Client: The target is a STAS domain-containing protein from Sphingomonadales: MPTITLPPRCDRAAAEALLPEMVAGLGSGALHINARDCTQIGQAMLQLLVSARRTGDGAVIDPSDHLLETARQLGLEAELFDGVAA

The starting antibody Fv, numbered sequentially along its heavy (HC) and light (LC) chains, is: VH: EVQLVQSGAEVKKPGASVKVSCKASGYTFTRHWMHWVRQAPGQGLEWIGGIDPESGETKYRQKFQGRVTMTADTSTSTVYMELSSLRSEDTAVYYCARESVLLSDDFYFFAIDVWGQGTLVTVSS VL: DVQVTQSPSSLSASVGDRVTITCRSSQSLDDGSGYDSLSWYLHKPGKAPQLLIYEASNRASGVPDRFSGSGSGTDFTLTISSLQPEDFATYYCMQNRYYPYTFGQGTKVEIK

Consultant: All structures and binding outcomes here are computational predictions, and none has been measured.

Client: Say whether HC T30V raises predicted binding.

Consultant: It doesn't; binding is flat. This CDR-H1 position hydrogen-bonds to target R72 through its backbone, which valine does just as threonine does. The starting design remains the template.

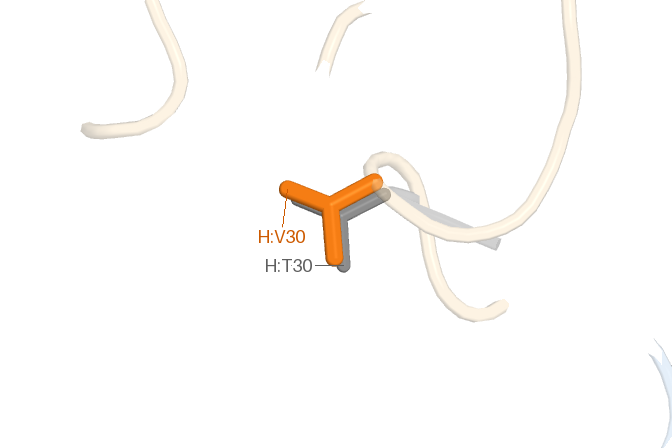
HC T30V, with the old side chain gray and the new one orange; target residues, blue in other close-ups, are too distant to be drawn. Only one of the repeated predictions is pictured each time, with dashes for its possible hydrogen bonds; some don't hold up in repeat predictions, and the text doesn't count them.

Client: Which direction does binding move with HC Y108V?

Consultant: Sharply downward, in the prediction. This CDR-H3 tyrosine lies against target I41, G42, Q43, L46, T70 and L74, and pairs its backbone with that of I41. The valine candidate cannot be placed reliably, and the template stays. A short side chain probably cannot cover that largely nonpolar patch.

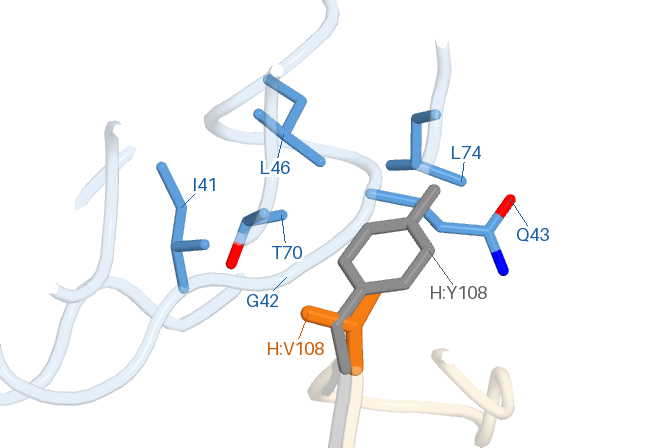
HC Y108V beside target I41, G42, Q43, L46, T70 and L74.

Client: Is the HC S100N variant predicted to bind the target more strongly?

Consultant: Yes, it appears to, and it becomes the template. Either residue at this CDR-H3 position only grazes target Q73, so any benefit may be indirect. Neighboring HC E99 gains a hydrogen bond to target Q73, but also approaches the like-charged target E69, while LC S33 loses contact with target Q40. The contacts give no clean explanation.

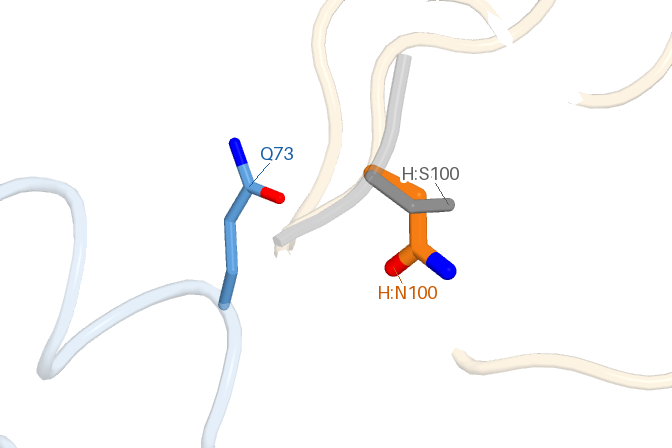
HC S100N beside target Q73.

Client: Say whether HC F109D raises binding.

Consultant: It doesn't; it lowers predicted binding greatly, so the template stands. The CDR-H3 phenylalanine rests against target Q40, whereas aspartate only brushes target H66. HC D106, F107 and Y108 also each lose a contact along target residues 41 to 43, suggesting that the ring helps seat the whole loop.

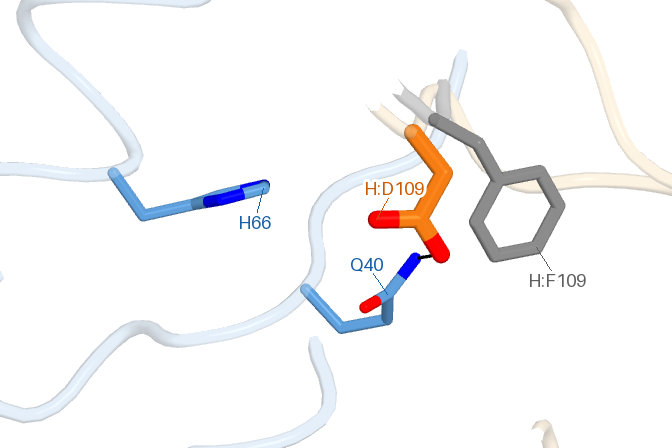
HC F109D with target Q40 and H66.

Client: Which direction does binding move with HC Y108F?

Consultant: Nowhere; the prediction stays flat, and the template keeps tyrosine. Phenylalanine covers the same patch and retains the backbone hydrogen bonds to target Q40 and I41. Set beside the valine result, this suggests the ring matters and the hydroxyl is dispensable.

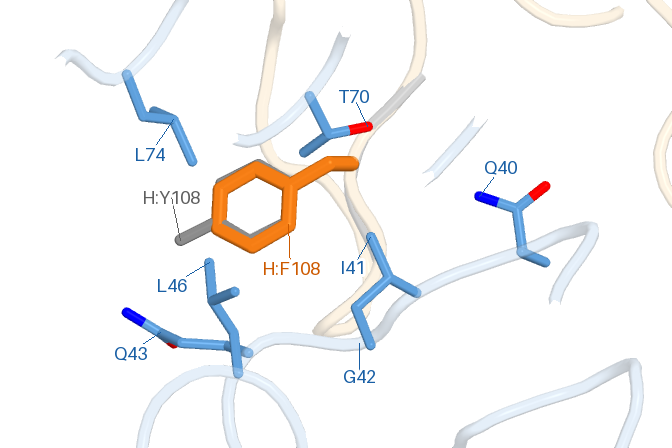
HC Y108F among target Q40, I41, G42, Q43, L46, T70 and L74.

Client: Is the HC E54R variant predicted to bind more strongly?

Consultant: Yes, it appears stronger, and the replacement joins HC S100N in the template. The CDR-H2 glutamate forms a salt bridge with target R72 but sits near the negative target E77. Arginine reverses this, bridging to E77 and lying against R72 despite their shared charge. HC R31 also gains a backbone hydrogen bond to target R72. The new pairing and packing plausibly outweigh the repulsion.

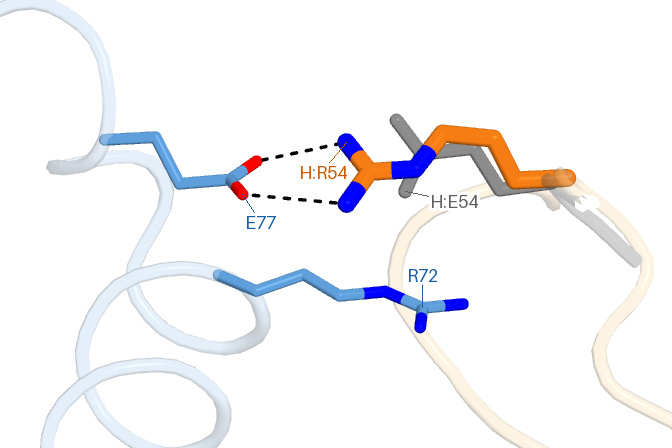
HC E54R with target R72 and E77.

Client: On this new template, say whether HC Y108F raises binding.

Consultant: It doesn't; computed binding is flat again, and tyrosine stays. The position keeps all its contacts, while LC Y35 loses its hydrogen bond and packing with target R9 at no evident cost.

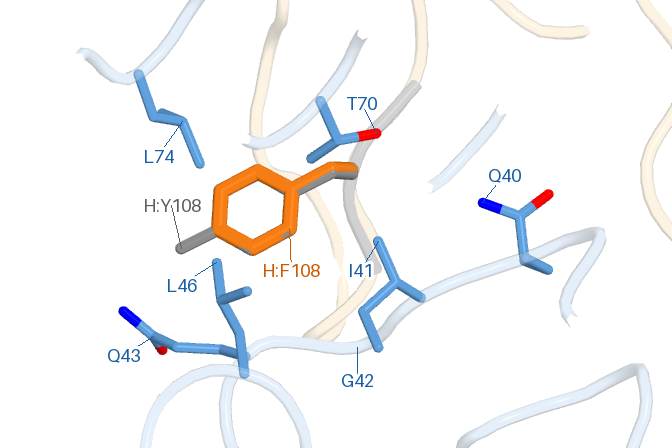
HC Y108F with target Q40, I41, G42, Q43, L46, T70 and L74.

Client: Which direction does binding move with HC R54S?

Consultant: Downward, as modelled, so arginine stays. Serine gives up the salt bridge to target E77 and hardly reaches target R72. A new salt bridge between HC D106 and target R12 does not make up the difference. Arginine's reach and charge therefore seem to contribute in their own right.

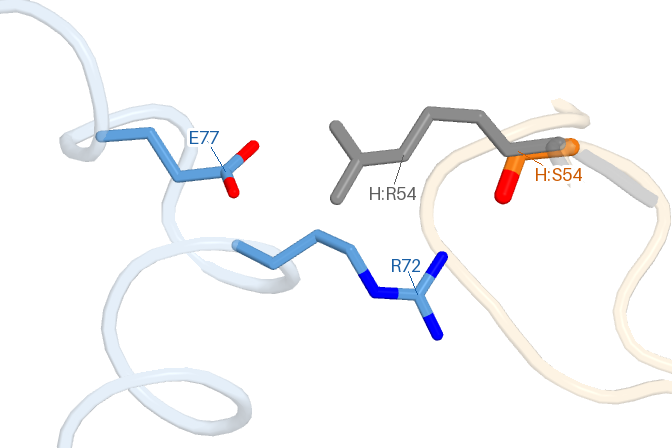
HC R54S with target R72 and E77.

Client: Is the HC V101I variant predicted to bind more strongly?

Consultant: No, it appears to bind more weakly, and the template is unchanged. This CDR-H3 valine touches target Q73 and L74, with a backbone hydrogen bond to Q73. Isoleucine keeps those and adds target T70, but HC E99 loses its hydrogen bond to target Q73 and HC Y108 its packing against target I41. The extra bulk may nudge its neighbors aside.

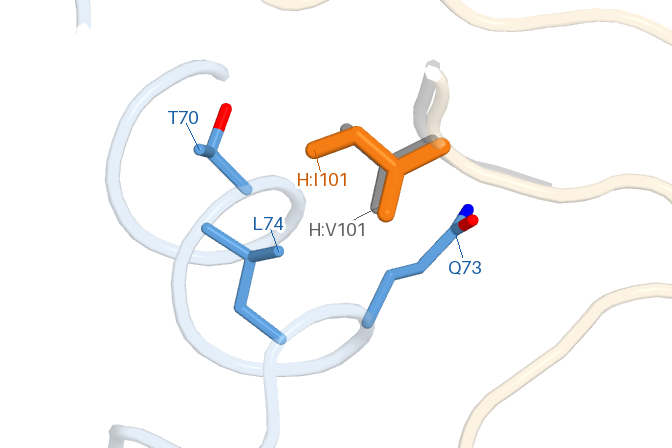
HC V101I against target T70, Q73 and L74.

Client: Say whether HC F107L raises binding.

Consultant: It does, in the prediction, and this candidate becomes the template. The CDR-H3 phenylalanine spreads over target R9, C10, D11, Q40, I41 and G42, while leucine touches only D11 and Q40. Next door, however, HC D106 gains packing against target R12 and G42 and a hydrogen bond to the target Q43 backbone. A smaller hydrophobic residue may let that aspartate settle closer. The HC E99 and Y108 contacts lost with HC V101I disappear here too, so their loss alone cannot explain that candidate's decline.

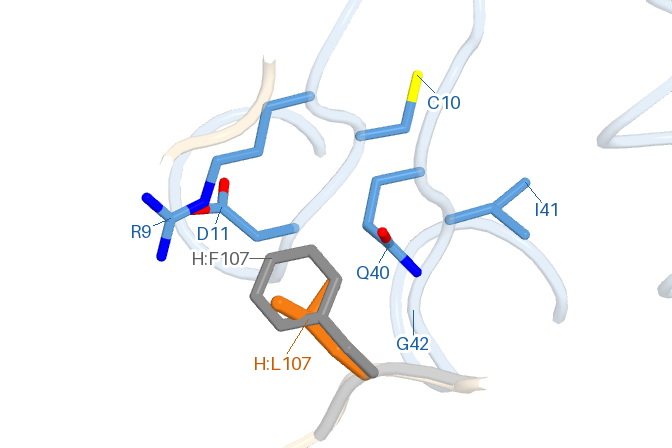
HC F107L with target R9, C10, D11, Q40, I41 and G42.

Client: Which direction does binding move with HC D52A?

Consultant: Downward, by the prediction, so aspartate stays. This CDR-H2 residue forms a salt bridge with target R72, whereas alanine makes no lasting contact. The HC T30 hydrogen bond and HC R54 packing with that arginine also go, so the aspartate probably holds it in place for several partners.

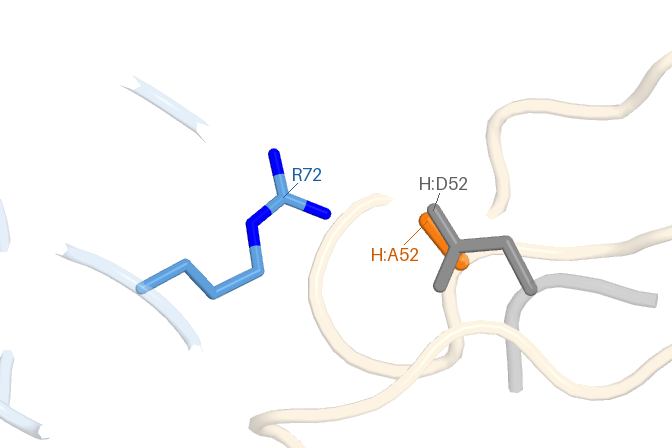
HC D52A beside target R72.

Client: Is the HC R31N variant predicted to bind more strongly?

Consultant: No, it appears comparable and is not carried forward. In CDR-H1, asparagine keeps arginine's backbone hydrogen bond and packing with target R72. It loses target G75 but adds a hydrogen bond to the target R72 backbone, apparently an even trade.

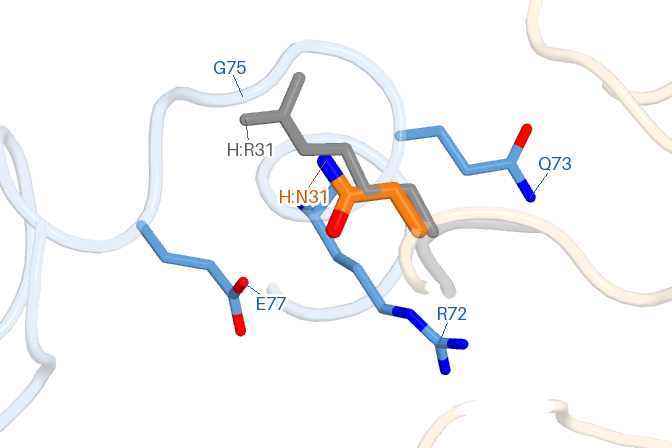
HC R31N near target R72, Q73, G75 and E77.

Client: Say whether HC V101F raises binding.

Consultant: It doesn't; predicted binding falls steeply, and valine stays. Phenylalanine still touches target Q73 and L74, but the backbone hydrogen bond to Q73 is gone, as is the one from HC Y108 to target Q40. New hydrogen bonds from LC D31 to target T39 and Q40 do not compensate. The ring is probably too large for this site.

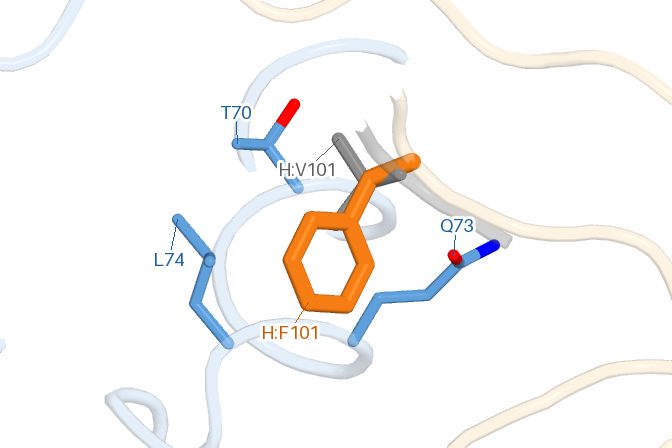
HC V101F against target T70, Q73 and L74.

Client: Which direction does binding move with HC V101S?

Consultant: Far downward, as computed, so the template holds. No dependable bound arrangement emerges, leaving no new contacts to compare. Small, polar serine presumably cannot replace valine's packing against target Q73 and L74. With isoleucine and phenylalanine, this points to a nonpolar site with a narrow tolerance for size.

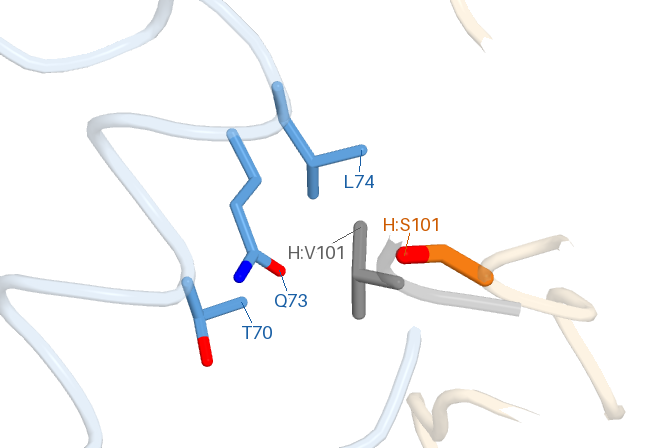
HC V101S with target T70, Q73 and L74.

Client: Is the HC N100S variant predicted to bind more strongly?

Consultant: No, it appears comparable, and asparagine stays. Both residues merely skim target Q73. With serine restored, HC E99 is no longer close to target E69, and HC R31 gains contact with target Q73. Asparagine's earlier advantage seems to depend on the surrounding sequence, which has since changed.

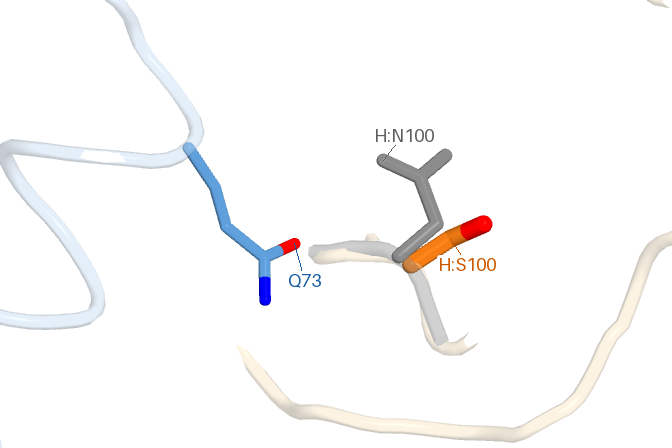
HC N100S beside target Q73.

Client: Say whether HC Y108R raises binding.

Consultant: It doesn't; expected binding drops sharply, and tyrosine stays. As with valine here, the antibody has no trustworthy placement on the target. Arginine is long, but its flexible, charged side chain is probably a poor substitute for a ring against target L46, T70 and L74.

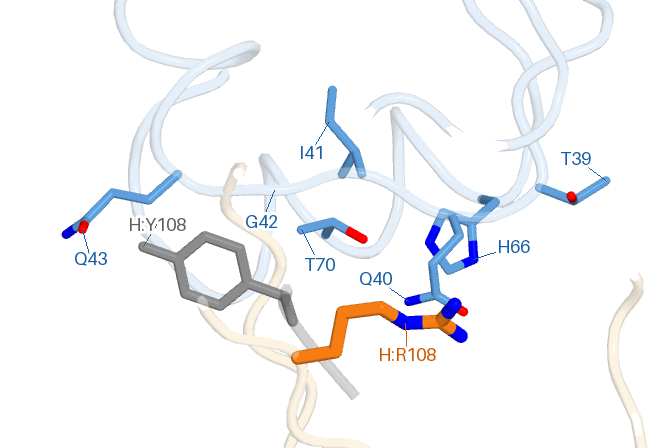
HC Y108R laid onto the template's pose, with target T39, Q40, I41, G42, Q43, H66 and T70.

Client: Which direction does binding move with LC S33E?

Consultant: Nowhere; modelled binding stays flat, and the template keeps serine. This CDR-L1 residue touches target R9 and hydrogen-bonds to it through the backbone. Glutamate loses that bond and lies against target P8 and R9. Despite the opposite charges, no salt bridge appears.

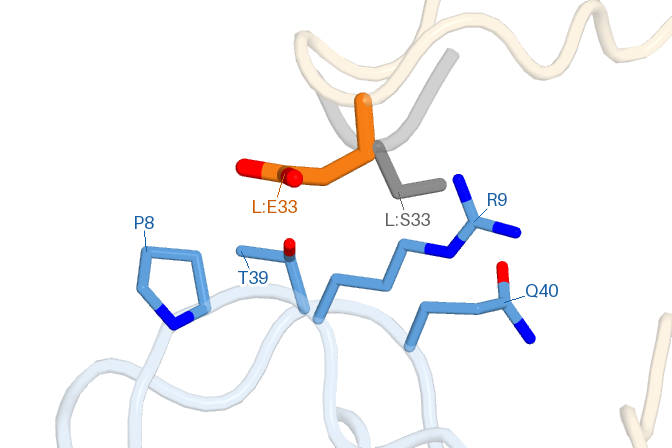
LC S33E near target P8, R9, T39 and Q40.

Client: Is the HC D106N variant predicted to bind more strongly?

Consultant: No, it appears weaker, so aspartate stays. Its side chain, in CDR-H3, hydrogen-bonds to the backbone of target R12, Q43 and A44 and forms a salt bridge with R12. Asparagine retains only the backbone-to-backbone bond with target Q43. Since the two are similar in size, the site likely favors a charged group whose oxygens both accept hydrogen bonds.

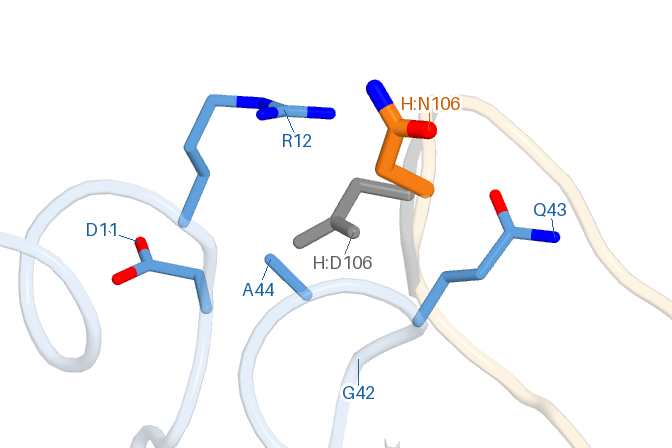
HC D106N among target D11, R12, G42, Q43 and A44.

Client: Which design comes out best overall?

Consultant: The template carrying HC E54R + HC S100N + HC F107L. It is predicted to bind far better than the starting design, with a confidently modelled interface. Its sequence is: VH: EVQLVQSGAEVKKPGASVKVSCKASGYTFTRHWMHWVRQAPGQGLEWIGGIDPRSGETKYRQKFQGRVTMTADTSTSTVYMELSSLRSEDTAVYYCARENVLLSDDLYFFAIDVWGQGTLVTVSS VL: DVQVTQSPSSLSASVGDRVTITCRSSQSLDDGSGYDSLSWYLHKPGKAPQLLIYEASNRASGVPDRFSGSGSGTDFTLTISSLQPEDFATYYCMQNRYYPYTFGQGTKVEIK

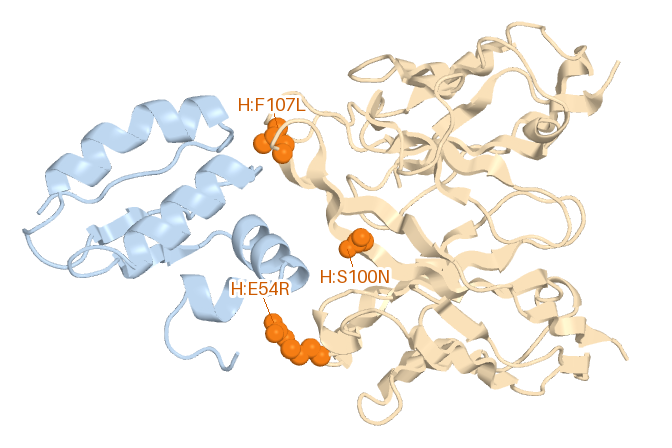
The whole final complex, with the target pale blue, the binder pale orange and the side chains that differ from the start as orange spheres.

Client: What does this target want from a binder?

Consultant: The predictions favor a CDR-H3 seated along target Q40 to A44 and against the helix bearing target T70, Q73 and L74. That means an aromatic ring at HC 108, either tyrosine or phenylalanine, aspartate at HC 106 and valine at HC 101. Leucine is preferred to phenylalanine at HC 107, although it touches less, and phenylalanine to aspartate at HC 109. In CDR-H2, they favor aspartate at HC 52 for target R72 and arginine at HC 54 for target E77.

HC 30, HC 31 and LC 33 tolerate the replacements tried, and asparagine at HC 100 shows an advantage only in the starting context. The predictions argue against a short or charged side chain at HC 108, a larger or polar one at HC 101, and removing the charge at HC 52, 54 or 106.